Scientist: Which surface of the target, an anti-sigma factor antagonist from unclassified Acidobacteriota, does this nanobody cover?

Colleague: A largely hydrophobic patch on two helices and their neighbouring loops, with a few polar side chains. All structures and outcomes here are computed, and none has been tested experimentally.

Scientist: The target sequence is: MIFLIWYNLNRTKGSSQSIVLLMKEKAMINLEKKENPEKKGVIISVDGKIDTNGTEALREKIRESLDDVDLRFVIIDLAKCDFITSVGLGMLVGAHKKANAIGKKLAFVNLHKNIESIFRITNLYTFFNVSSKAGQVWGE

The starting nanobody is: EVQLQASGGGLVQAGGSLRLSCAASRSLSSYIQVGWYRQAPGKQRELVASILGEYILPYPDSVKGRFAISRDNAENTVYLQMNSLKPEDTAVYYCNTLDADFRAFWGQGTQVTVSS

Predicted complex (target, then binder):
């Protein structure tokens, strides 16, 4: 999950397919899922940055949750996330539209001030489902 | 830095149509969002329409069904088609872009006046 990536040439596959480890800083994202089966909900807590690697990690967690027939509410907790790239933002727009199309609710809670500012300047704050807490999303 | 030139405003009777254009001095493909805003006298500037990446974002209820944003990447131009105009659409209309760092670049406005 956190690792230094360099591209390596990989000669073992009989092709020029090369595993080159990119020299990267540690992955700056930790994702934790906590399910609430009674509410048919899951909270994905984001600790770190929604940068290039963080976007792909978060995309997969959201996809898994939206594909889960037992879940209706997918909640992204951004309390420990203060950074998002434009690519990450585009991914969230796509996930929001998919959730709506399949009758599920993707919501965002605990927005850091930096993330809230980005949602507001891009006009996504009213487009997304933003709440103070997860309980407000699923009706506690 | 991109320079934006909005045009196409003018005086139109209620029920009429106008098409605004916003020409960019550079390719718009490197900008993450393009949008149209308006500011009526004594009011705050408000969003009218925007495109984020490939997504046209929902329009405000005040213009939904009457206005349509589009862009032509080959001409580096963003358009706002305005139909069924009402006196309350009277405002200065501005176009903008956001870059990948969420920095905004604004064009000069074009006046739209809808007479009853």

Numbering is sequential along each chain, without an antibody scheme. Where does the binder sit?

Colleague: Its CDR1 meets target S86 and T122, CDR2 spans V93, K97, L124 and F127, and CDR3 covers S86, L89, I118, I121 and T122. Framework Y37 and L47 meet target N123.

Scientist: The first trial makes the binder substitutions P58→I in CDR2 and A104→R in CDR3. What happens?

Colleague: Predicted binding is reduced. Position 58 trades target F127 for N123, and R104 gains a hydrogen bond to the target's I121 backbone. Binder I56 reaches target V93, but Y55 and L57 lose hydrophobic contacts, perhaps outweighing the gains.

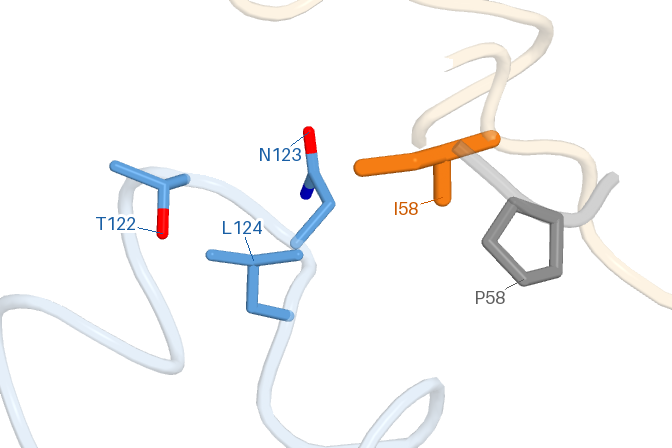
P58→I near target T122, N123 and L124, with the old binder overlaid on the new pose, the old side chain gray, the new one orange and target residues blue. These views use one predicted model apiece and draw its polar contacts as dashes; some don't hold up in repeat predictions, and the text doesn't count them.

Scientist: What about I32→V in CDR1 with L57→F in CDR2?

Colleague: A large predicted loss. I32 touched target S86 and L57 touched L124, but the variant cannot be placed reliably, so contacts offer no explanation.

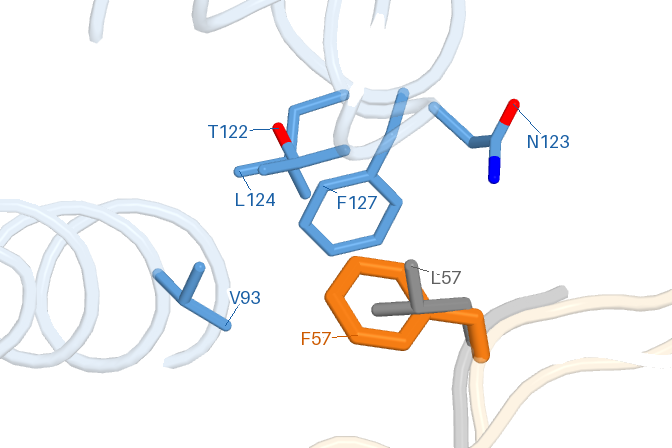
L57→F overlaid on the earlier pose, near target V93, L124 and F127.

Scientist: And I32→L with P58→I?

Colleague: Predicted affinity rises, making this the current lead. L32 keeps target S86, I58 again moves to N123, and binder I56 gains V93 and K97. Binder Q33 loses its hydrogen bond, and Y55 and L57 lose contacts. Since P58→I appears in both a loss and a gain, its partner substitution seems to matter, though the contacts don't show why.

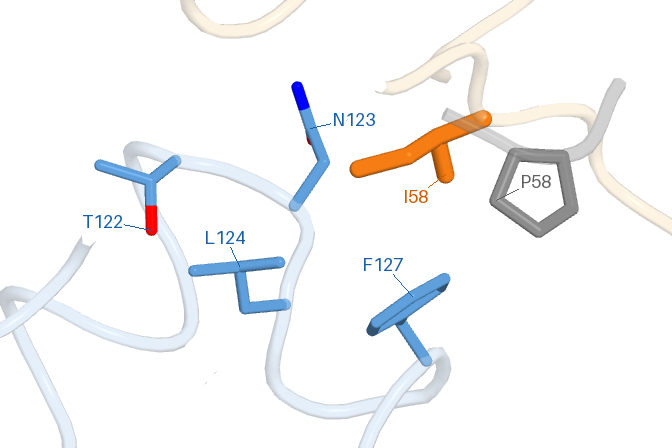
P58→I beside target T122, N123, L124 and F127.

Scientist: What does Y55→D do in CDR2?

Colleague: The modelled interaction gets stronger, and D55 is carried forward. The tyrosine had no stable contact left, while aspartate grazes target K97. A negative charge near that lysine plausibly helps.

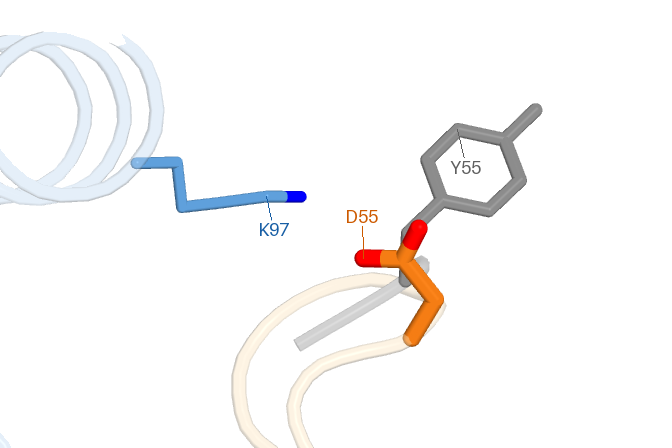
Y55→D beside target K97.

Scientist: How about L52→F and I56→T, both in CDR2?

Colleague: The pair comes out ahead in the prediction and joins the current lead. L52 reached only target L124, whereas the broader ring also covers L89, G90, V93 and T122. T56 keeps isoleucine's contacts with V93 and F127, and its hydroxyl hydrogen-bonds to K97. Binder D55 now forms a salt bridge with K97, and I58 reaches F127. Either substitution could be responsible.

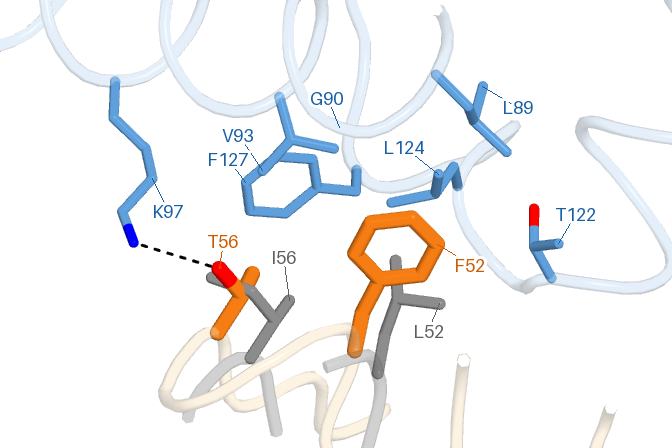
L52→F and I56→T among target L89, G90, V93, K97, L124 and F127.

Scientist: Next, Q33→K in CDR1 with F102→R in CDR3?

Colleague: Predicted affinity falls sharply. K33 keeps target T122 and hydrogen-bonds to N123. R102 gives up the ring's contacts with S86, L89 and T122, and hydrogen-bonds to S117. The binder shifts, and its F52 leaves G90 and V93. New polar bonds apparently cannot replace the hydrophobic fit.

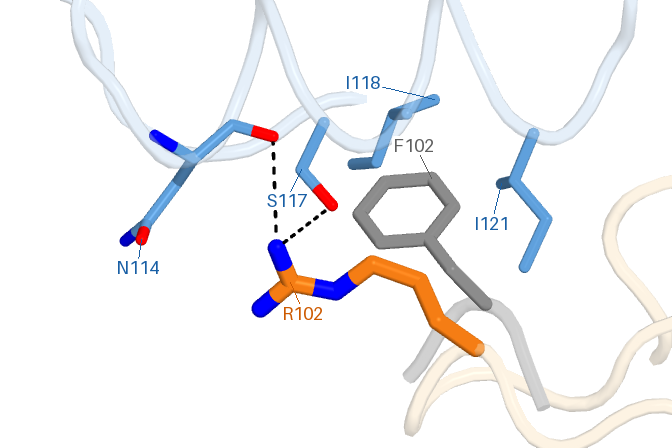
F102→R near target S117, I118 and I121, with the old binder overlaid on the new pose.

Scientist: What follows from S50→T and F52→N in CDR2?

Colleague: Predicted binding is greatly reduced. Position 50 skims target N123 either way. N52 exchanges the ring's broad coverage for a hydrogen bond to the T122 backbone, and binder I58 loses N123. Uncovering the hydrophobic patch is the likely cost.

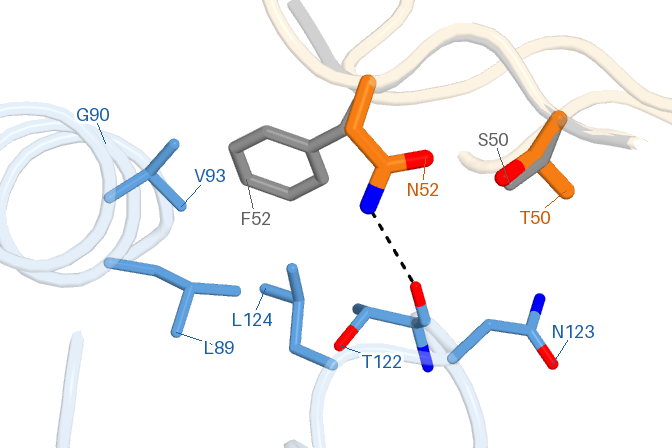
F52→N and S50→T near target L89, V93, T122, N123 and L124.

Scientist: And S50→T with F102→W?

Colleague: The modelled interaction gets much weaker. T50 still only skims target N123, while tryptophan keeps phenylalanine's contacts and adds T85 and I121. The contacts don't explain this loss. The bigger ring may fit awkwardly, or T50 may be costly in both trials.

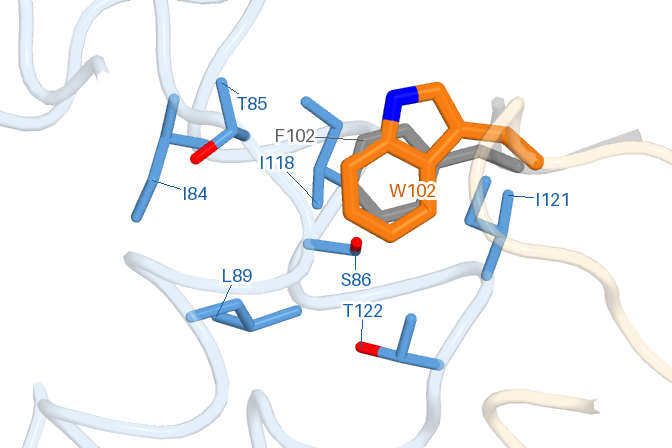
F102→W among target T85, S86, L89, I118, I121 and T122.

Scientist: What about L98→Y and F102→I in CDR3?

Colleague: They come out far behind in the prediction. Y98 hydrogen-bonds to the target's I121 backbone but loses T122, and I102 only brushes the surface that phenylalanine covered. Binder Q33 and F52 also lose T122, suggesting a looser fit overall.

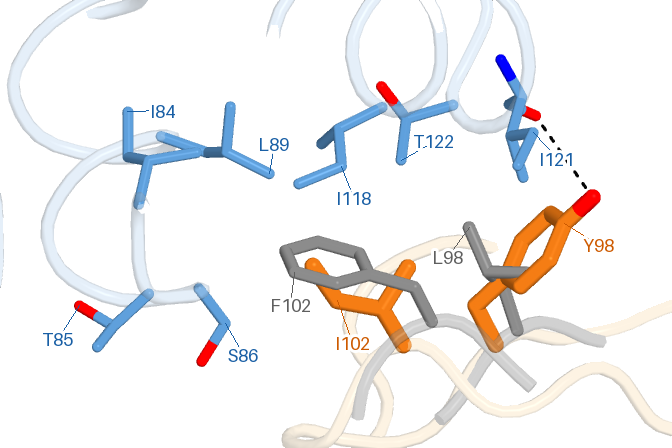
F102→I and L98→Y near target L89, I118, I121 and T122.

Scientist: How do L32→Q and T56→E fare?

Colleague: The predicted loss is large. Q32 still touches target S86. E56 forms a salt bridge with K97 but loses V93, while binder Q33, F52 and I58 each shed contact. With D55 already pairing with the lysine, another acid may not repay the lost packing.

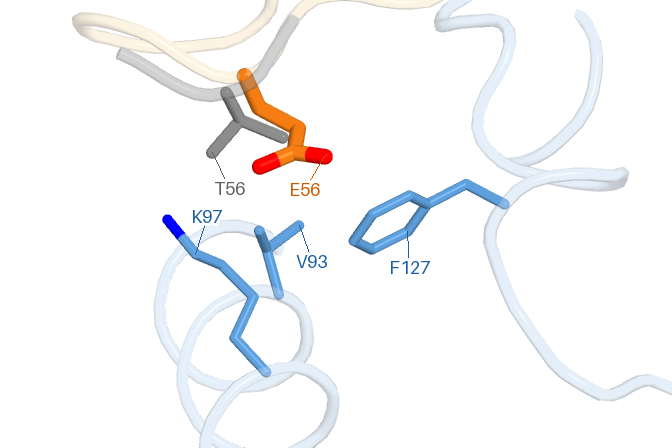
T56→E beside target V93, K97 and F127.

Scientist: And Q33→S with L98→V?

Colleague: Predicted binding is essentially unchanged, so the current lead stays. Both smaller side chains retreat from target T122, though V98 keeps I121. Binder S50 gains a hydrogen bond to N123 and A104 reaches I121, which may compensate.

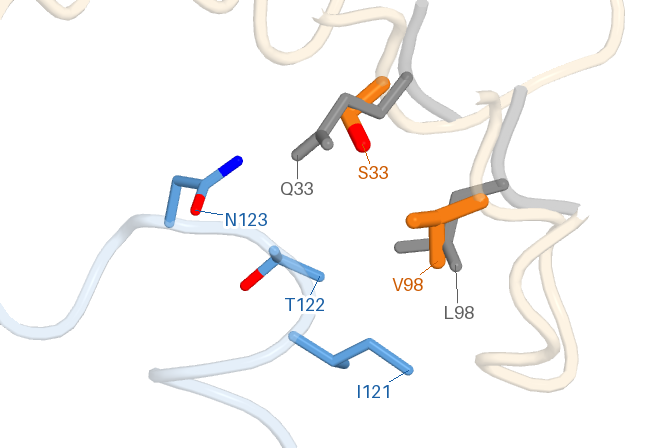
L98→V and Q33→S near target I121, T122 and N123.

Scientist: What happens with T56→I and F102→V?

Colleague: Predicted affinity drops steeply. I56 keeps the same target neighbours but cannot hydrogen-bond to K97. V102 touches only I118 and I121, leaving S86, L89 and T122, and binder F52 loses G90. Both the missing hydroxyl and the missing ring could contribute.

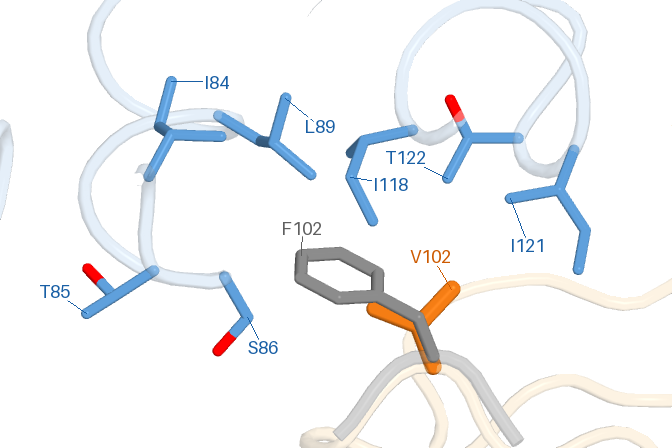
F102→V near target S86, L89, I118, I121 and T122.

Scientist: How about D55→A with T56→S?

Colleague: That is a large predicted loss. Alanine removes the salt bridge to target K97. Serine keeps the hydrogen bond but, lacking threonine's methyl, loses V93 and F127. The hydrogen bond alone seems insufficient.

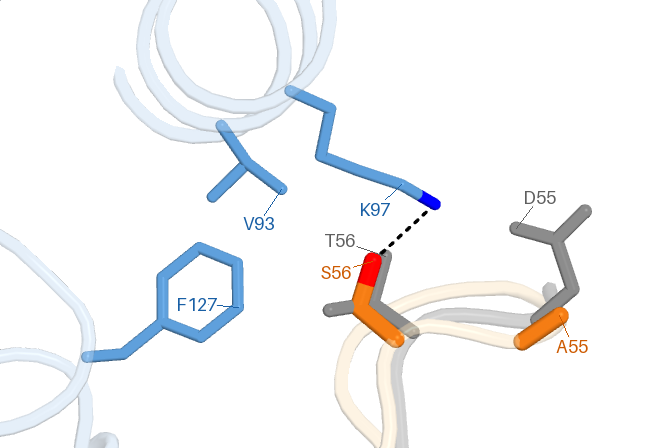
T56→S and D55→A near target V93, K97 and F127.

Scientist: And S50→K with D55→N?

Colleague: The modelled interaction gets weaker. K50 reaches further than serine, touching target T122 and hydrogen-bonding to N123, but binder F52 and I58 lose those respective neighbours. Neutral N55 merely grazes K97. Lost charge pairing or crowding by the new lysine could explain it.

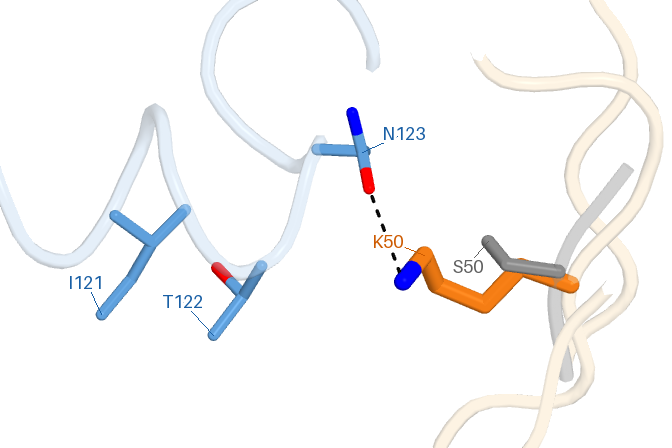
S50→K near target I121, T122 and N123.

Scientist: What does F52→W do alone?

Colleague: Predicted binding is sharply reduced. Tryptophan keeps target L89, V93, T122 and L124 but loses G90. Binder Q33 loses T122, although A100 gains a backbone hydrogen bond to S86. The larger ring probably cannot settle as closely against the helix at the glycine.

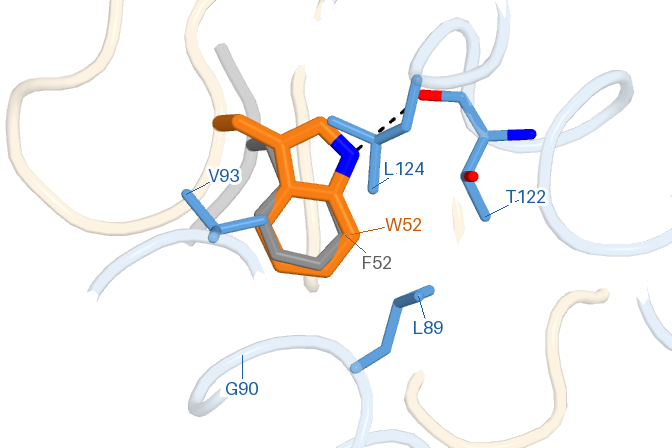
F52→W among target L89, G90, V93, T122 and L124.

Scientist: Which design is best overall?

Colleague: The one carrying I32→L, L52→F, Y55→D, I56→T and P58→I. Its predicted binding is greatly improved over the start, and its interface is modelled with confidence.

Its sequence is: EVQLQASGGGLVQAGGSLRLSCAASRSLSSYLQVGWYRQAPGKQRELVASIFGEDTLIYPDSVKGRFAISRDNAENTVYLQMNSLKPEDTAVYYCNTLDADFRAFWGQGTQVTVSS

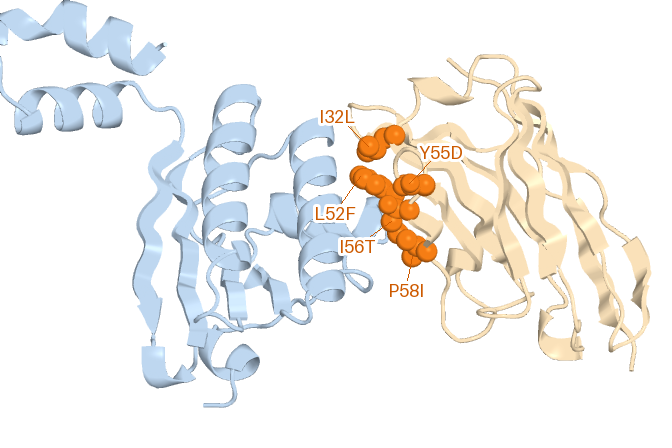
The final complex, with the target pale blue, the binder pale orange and side chains that differ from the start as orange spheres.

Scientist: So what does this target want from a binder?

Colleague: The predictions favor phenylalanine at binder 52, over target L89, G90, V93 and L124, and at 102, against S86, L89 and I118, with both rings meeting T122. Around target K97, they favor an acid at 55 and threonine at 56, which offers a hydroxyl to the lysine and nonpolar surface to V93 and F127. Binder L32 supports the interface at S86, Y37 and L47 at N123, and I58 at N123 and F127. Positions 33 and 98 tolerate smaller side chains together.

The predictions argue against replacing either phenylalanine with something larger, smaller or polar, neutralising position 55, or trading hydrophobic coverage for extra polar bonds. Most of that evidence comes from paired substitutions, with only Y55→D and F52→W isolating a single position.